A phenylalanine on a helix near the C-terminus marks this site on a GFA family protein from Alphaproteobacteria. Around it lie hydrophobic and acidic residues of the same helix, neighboring strands and a loop.

Target sequence: MTQASKAREGQDHEGGCRCGQLRFRMTTPALFTAACHCRGCQRMSGGPYSLTVAVAADRFEVTEGETVIGGLHGADIAHFHCPHCLSWVFTRPTGMDFVNIRTPMLDDPSGFTPFLETCTKDRLEGVTTTAPHSYEAFPPMEEFGDLLATYAAGPGRTG

Starting nanobody, numbered sequentially along the chain like the target: QVQLQESGGGLVQSGGSLRLSCAASRNILSLYLVGWYRQAPGNQRELVASIFVLGKRDYVDSVKGRFTISRDIAENTVYLQMNSLNPEDTAVYYCKGERTRKGETYEYWGKGTQVTVSS

This is the structural model for those sequences.
């Protein structure tokens, strides 16, 4: 199985926080993978961008431990952390039926390289990704349909 | 061009359940919005439930708590689970998909499936 097909074929993938107390399972196919360069993602991750695997909400479950909401949150978004080690593990946008999982929290993050990158206007100097689709901010909402269909088709199928 | 085909309609007693299916001929993720509509005789076609490509679901008030829209991306199919049906739910149910390409919005409609709820 290739790394790219792993994200698009039905498999269970496990992961967890840095201390091991919070564990989860996600089931592919993913909706997309992404790197977000926004200043918020930089501050929350402590790195140059956040890395995300997005899956439908019914393809994600916490299997061990508890969560606490952290980071900048409110009515529109909740960021879920391990209450012991404070790892940022996943995010749920309010009113949407998907979960953004922090790619590095997977036990094996290989094969989940970013398909798109957002907020490149905030990119730190010297930082690059291999994402084939780049946006200074975000893709227009109407374009997400074709973007997700292209992701699902995989490399070289629909261009 | 996307083709949509509904199935799962039929005759059911009040209080019963049905599950409608809408099979798409192409990857359903290319449709940024998929919705179920219904039309009773003498009425305009009305939205019942919809699902956005990123998974947000929306329902009209009259079906909240009774109907659930869902999808199976691998099977290119959207479902409408209809529980606690009453005679006012009797209608032809249509699947509609919307896609935007190069600034133009395209609509695709199925041919409909009849749901009849007897008292």
């Amino acid at each position: 199985m290739t790394q790219a097909s792993k994200a698009r074929e039905g498999q269970d993938h496990e992961g967890g926080c840095r201390c091991g107390q919070l564990r989860f399972r996600m089931t592919t196919p993913a909706l997309f993978t992404a790197a977000c360069h926004c200043r918020g993602c930089q501050r929350m991750s402590g790195g140059p961008y956040s890395l995300t695997v997005a899956v439908a909400a019914d393809r994600f479950e916490v299997t061990e431990g508890e969560t606490v909401i952290g980071g900048l949150h409110g009515a529109d978004i909740a960021h879920f952390h391990c209450p012991h080690c404070l790892s940022w593990v996943f995010t749920r946008p309010t009113g949407m039926d998907f979960v953004n999982i922090r790619t590095p929290m997977l036990d094996d993050p290989s094969g989940f390289t970013p398909f798109l990158e957002t907020c490149t206007k905030d990119r730190l100097e010297g930082v690059t990704t291999t994402a084939p689709h780049s946006y200074e901010a975000f893709p227009p909402m109407e374009e997400f349909g074709d973007l997700l269909a292209t992701y699902a088709a995989g490399p070289g199928r629909t261009g | 061009q996307v083709q949509l085909q509904e199935s799962g309609g039929g005759l059911v007693q009040s209080g019963g359940s049905l599950r409608l299916s809408c099979a798409a001929s192409r990857n359903i993720l290319s449709l940024y919005l998929v919705g179920w509509y219904r039309q009773a005789p003498g009425n305009q076609r009305e939205l019942v439930a919809s699902i956005f490509v990123l998974g947000k679901r929306d329902y009209v008030d009259s079906v909240k708590g009774r109907f659930t829209i869902s999808r199976d991306i691998a099977e290119n199919t959207v479902y409408l689970q209809m529980n606690s049906l009453n005679p006012e739910d009797t209608a032809v149910y249509y699947c509609k998909g919307e896609r935007t390409r190069k600034g133009e919005t395209y609509e695709y409609w199925g041919k409909g499936t009849q749901v009849t709820v007897s008292s």

Every structure here was modelled, and every verdict on binding is a prediction from those models, not a measurement.

At the outset, the binder's CDR1 lay against target Leu148 and Ala149. CDR2 reached from the helix around Phe144 to the loop carrying Asp97, and Arg99 of CDR3 formed a salt bridge with target Asp146. Each candidate was built on the best design so far and compared with it.

The first candidate, L33I/K56L/R57K, was disfavored by the calculation. In CDR2, Lys56 had rested on target Gly95 and Arg57 had paired with Asp97, while Leu33 of CDR1 had no steady contact. The variant could not be placed confidently. Disturbing the salt bridge may have hurt, but no single substitution can be blamed.

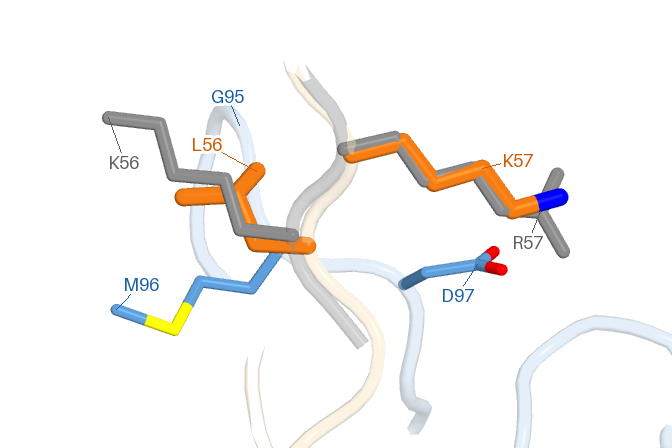
K56L and R57K laid onto the earlier pose, with old side chains gray, new ones orange, and target Gly95, Met96 and Asp97 blue. These views use one predicted model apiece and draw its polar contacts as dashes; some don't hold up in repeat predictions, and the text doesn't count them.

The calculation disfavored T100D in CDR3. The threonine had sat against target Glu142, and the aspartate version gave no reliable pose. Repulsion between neighboring carboxylates is the likely reason.

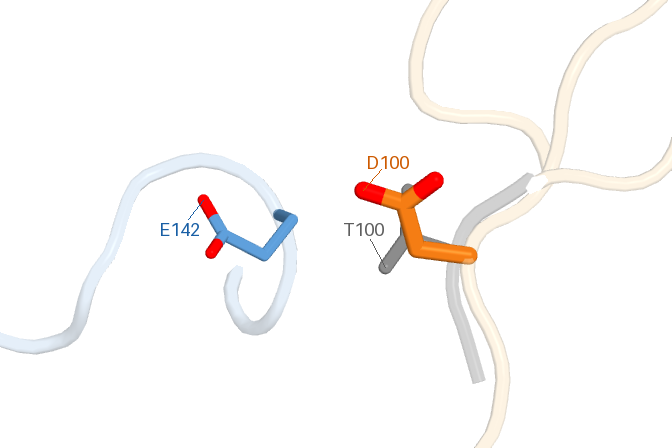
T100D beside target Glu142.

N27I, in CDR1, was disfavored. Asn27 had touched target Ala149, and with isoleucine the binder's position became uncertain. A hydrophobic side chain would seem a reasonable partner for alanine, so the contacts do not explain this result.

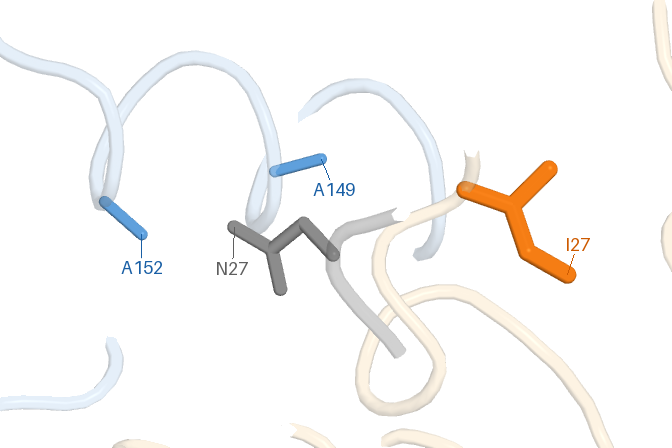
N27I laid onto the earlier pose, near target Ala149 and Ala152.

With L29P/V53N/K56R, the design was disfavored. Binder Leu29 had covered target Leu148 and Ala149, Val53 had met Gly145 and Leu148, and Lys56 had touched Gly95. No dependable complex emerged. Proline constrains a loop and asparagine is a polar partner for a nonpolar helix face, so either could have contributed.

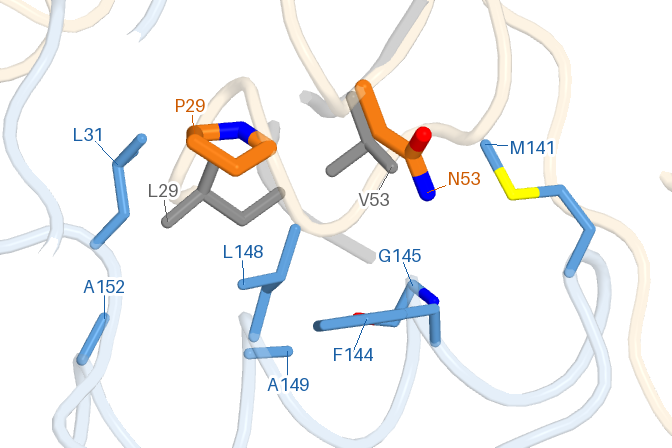
L29P and V53N facing target Gly145, Leu148 and Ala149.

G55D in CDR2 was disfavored by the calculation. The glycine had only grazed target Asp97, and the variant had no convincing placement. As at position 100, an acid had probably been brought too close to another acid.

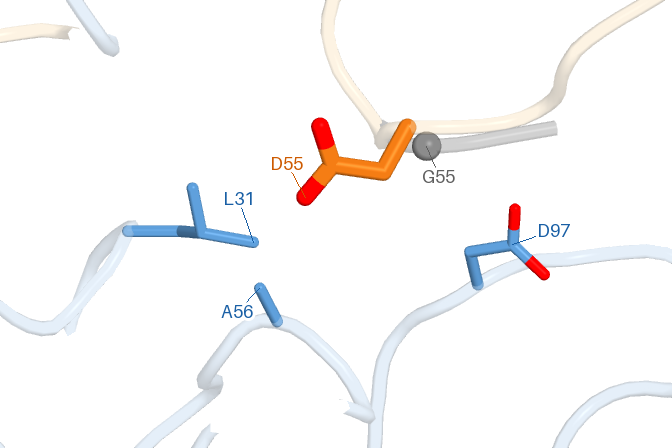
G55D with target Leu31, Ala56 and Asp97.

Y32A in CDR1 was neither favored nor disfavored. The tyrosine had brushed target Glu142 and Gly145, and alanine settled against Glu142. The ring apparently contributed little, but with no gain from removing it, Tyr32 stayed.

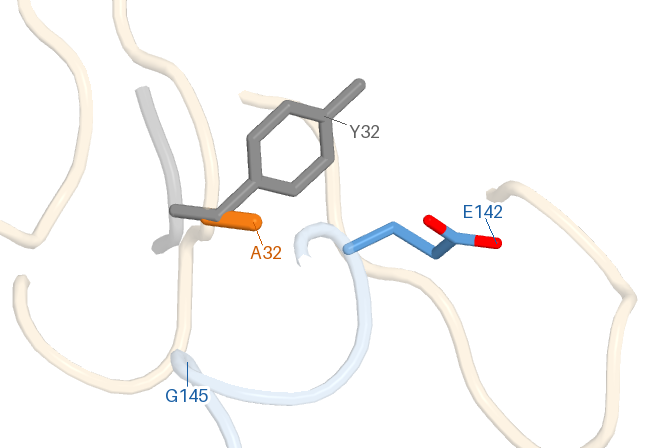
Y32A near target Glu142 and Gly145.

The calculation disfavored L54K in CDR2. Leu54 had nestled against target Phe98 and Phe144, whereas the lysine variant could not be positioned with confidence. Burying a charge among aromatic rings would be expected to cost hydration without offering a counter-charge.

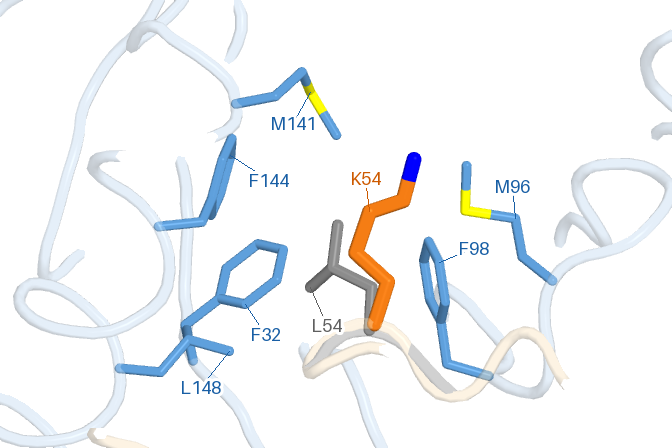
L54K laid onto the earlier pose, among target Phe32, Phe98 and Phe144.

G55L was favored by the calculation and became the best design so far. Where glycine had hardly reached target Asp97, leucine lay against both Ala56 and Asp97, and its backbone hydrogen-bonded to the Asp97 backbone. The uncharged side chain seems to have filled spare room and steadied the loop, without the repulsion suspected for aspartate.

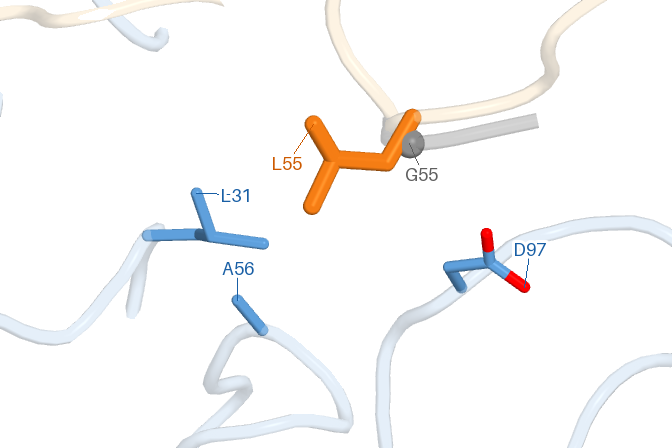
G55L with target Leu31, Ala56 and Asp97.

Added to that design, S30H/I51L/R57F was strongly favored, and all three substitutions were carried forward. In CDR1, Ser30 had only skimmed the target helix, whereas His30 hydrogen-bonded to Asp146 and leaned on Ala149. Position 51 in CDR2 made no steady contact either way. Phe57 lay against target Asp97, replacing the arginine's salt bridge, and binder Asn27 drew back from Ala149.

The longer reach of histidine is an attractive explanation, but the substitutions were not separated, so credit cannot be assigned. The salt bridge to Asp97 was evidently dispensable in this combination.

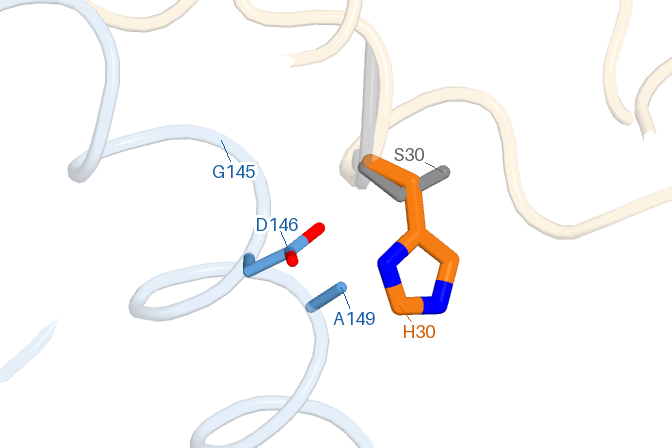
S30H beside target Gly145, Asp146 and Ala149.

H30R/F57K/T100R was strongly disfavored. It replaced the histidine bonded to target Asp146, the ring on Asp97 and the threonine on Glu142, leaving no trustworthy pose. Each new side chain was positive and each old partner acidic, so matching charges was not enough; shape and hydrogen-bond geometry may have mattered more.

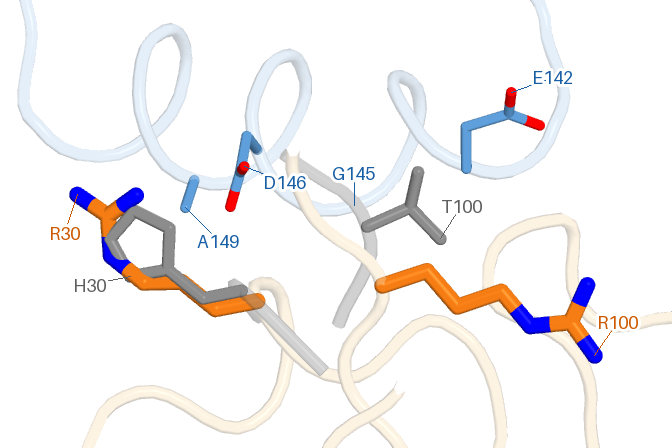
H30R and T100R with target Glu142, Asp146 and Ala149.

The calculation heavily disfavored L29T/V53Y/F57R. Binder Leu29 had lain on target Leu148 and Ala149, Val53 on Phe144, Gly145 and Leu148, and Phe57 on Asp97. The new arrangement was too uncertain to read. Tyrosine may have been too bulky where valine fitted over the helix glycine, although shortening residue 29 or losing the ring at 57 could also account for the drop.

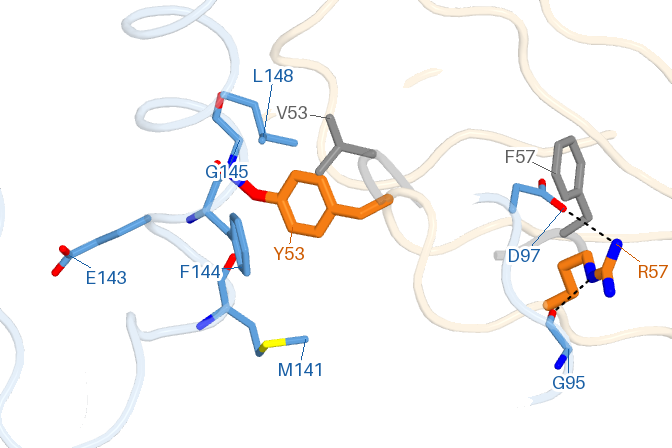
V53Y and F57R with target Asp97, Phe144, Gly145 and Leu148.

F52Y in CDR2 was favored and joined the best design so far. Phenylalanine had contacted target Met141. Tyrosine kept that contact, reached Met96 and hydrogen-bonded to the Met141 backbone. The added hydroxyl probably supplied a polar anchor while the ring stayed against methionine.

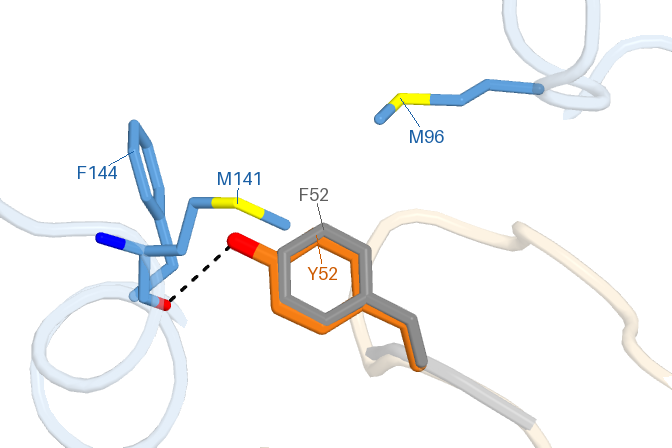
F52Y among target Met96, Met141 and Phe144.

N27E/K56S/F57G came out strongly disfavored. By then binder Asn27 was only just in reach of target Ala149, as was Lys56 of Gly95 and Met96, while Phe57 rested on Asp97. The variant found no secure placement. Trading that ring for flexible glycine is the leading suspect, though it was not tested alone.

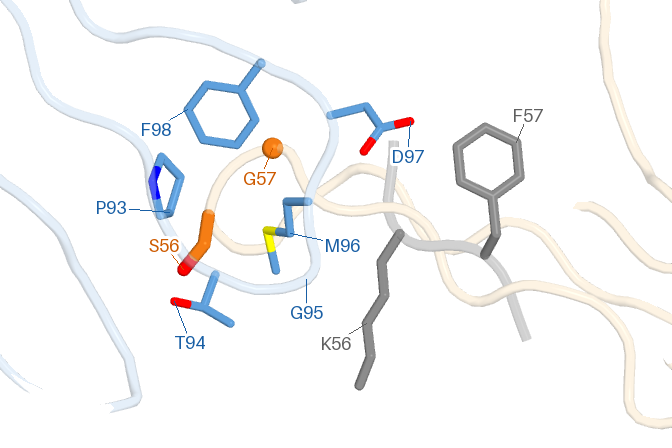
K56S and F57G laid onto the earlier pose, beside target Gly95, Met96 and Asp97.

The calculation was essentially indifferent to F57Y, and Phe57 was retained. Either ring lay against target Asp97. Unlike at position 52, the hydroxyl gained no hydrogen bond to the target, which may be why it added nothing.

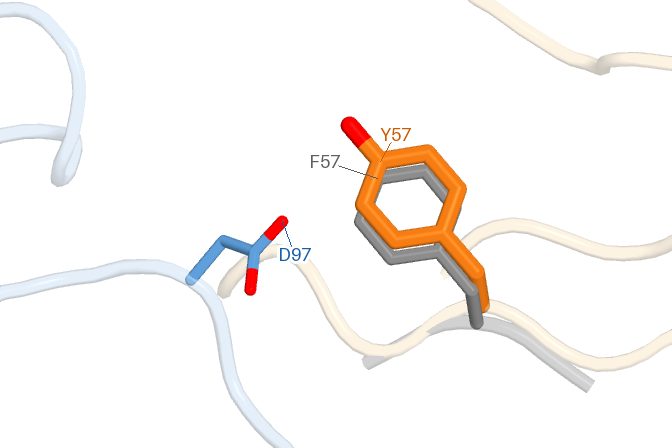
F57Y beside target Asp97.

L54N was strongly disfavored by the calculation. Leu54 had been surrounded by target Phe32, Phe98, Phe144 and Leu148, but asparagine touched only Met141 and Phe144, and binder Tyr52 lost its hydrogen bond. Binder Phe57 gained contacts with target Gly95 and Met96, including a backbone hydrogen bond to Gly95. These apparently could not make up for a poorly filled hydrophobic pocket.

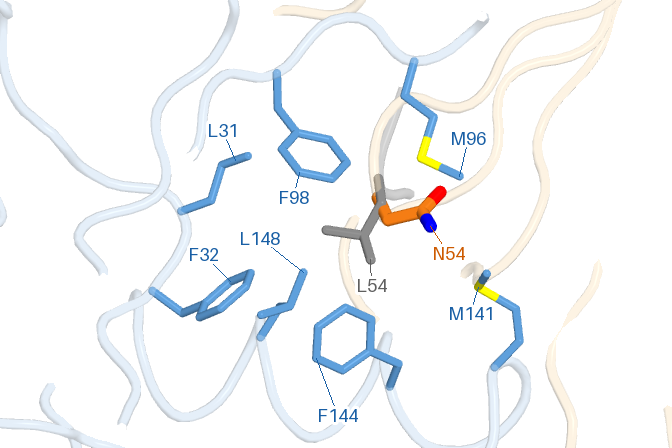
L54N among target Phe32, Phe98, Met141, Phe144 and Leu148.

Y52H came out about level, so Tyr52 stayed. Histidine kept the contact with target Met141 and the hydrogen bond to its backbone, but no longer reached Met96. Nearby, binder Leu54 picked up Met141 and Val53 lost Gly145. The tie suggests that the hydrogen bond, more than the Met96 contact, had set tyrosine apart from phenylalanine.

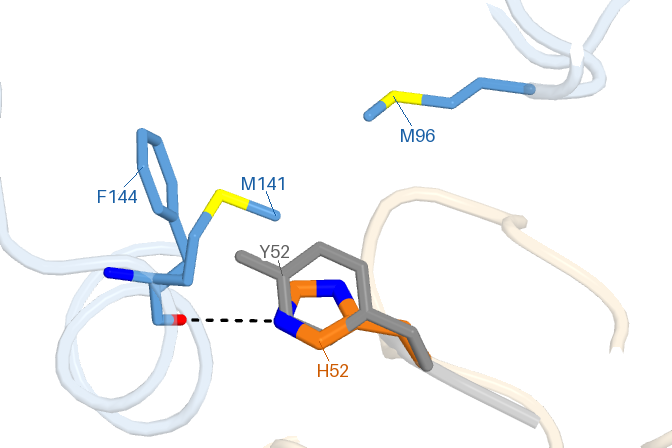
Y52H with target Met96, Met141 and Phe144.

The calculation strongly disfavored L54S. Leucine's contacts with target Phe32, Phe98, Phe144 and Leu148 gave way to a model with no reliable interface. Small, polar serine presumably left the pocket empty, and together with lysine and asparagine it pointed to a need for hydrophobic bulk here.

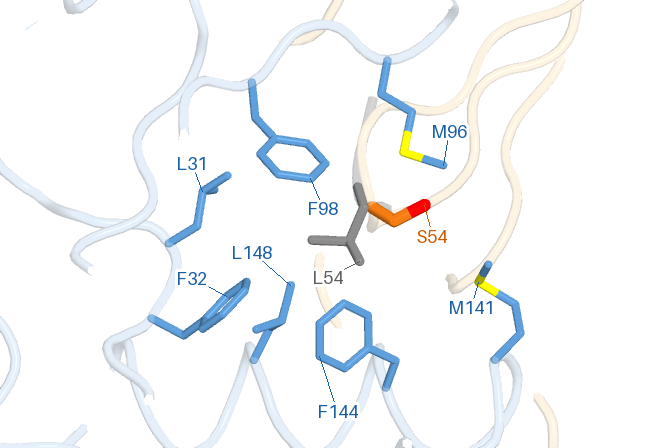
L54S among target Phe32, Phe98, Phe144 and Leu148.

The best design overall carried S30H/I51L/F52Y/G55L/R57F. It was strongly favored over the starting nanobody, and its interface was predicted with confidence.

Final sequence: QVQLQESGGGLVQSGGSLRLSCAASRNILHLYLVGWYRQAPGNQRELVASLYVLLKFDYVDSVKGRFTISRDIAENTVYLQMNSLNPEDTAVYYCKGERTRKGETYEYWGKGTQVTVSS

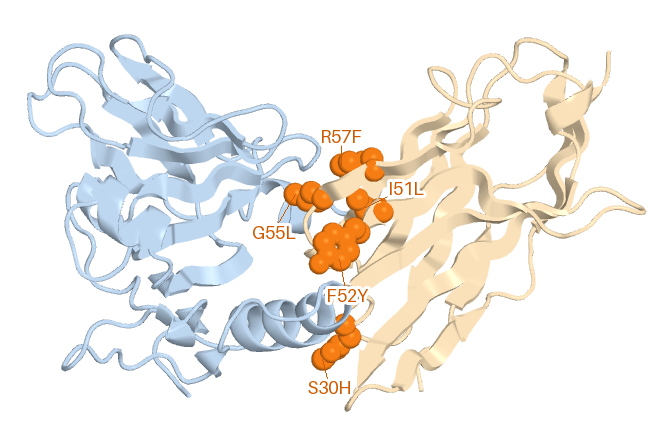
The final complex, with the target pale blue, the binder pale orange and the side chains that differ from the start as orange spheres.

The predictions favor a binder whose CDR2 carries a hydrophobic core: leucine at 54 in the pocket of target Phe32, Phe98, Phe144 and Leu148, compact valine at 53 over Gly145, and leucine at 55 against Ala56, with its backbone paired to Asp97. At 52 they favor a ring that can hydrogen-bond to the Met141 backbone, either tyrosine or histidine. At 57, phenylalanine and tyrosine serve about equally against Asp97.

Along the target helix, the favored arrangement puts binder Leu29 on Leu148 and Ala149, His30 and Arg99 on Asp146, and neutral Thr100 on Glu142. The preferences at 29, 30 and 53, and for a ring at 57, rest on combined substitutions and are less certain, and Arg99 was never varied. The predictions argue against polar or charged residues at 54, aspartate at 55 or 100, isoleucine at 27, and exchanging well-fitted side chains for positive ones merely because the target nearby is acidic.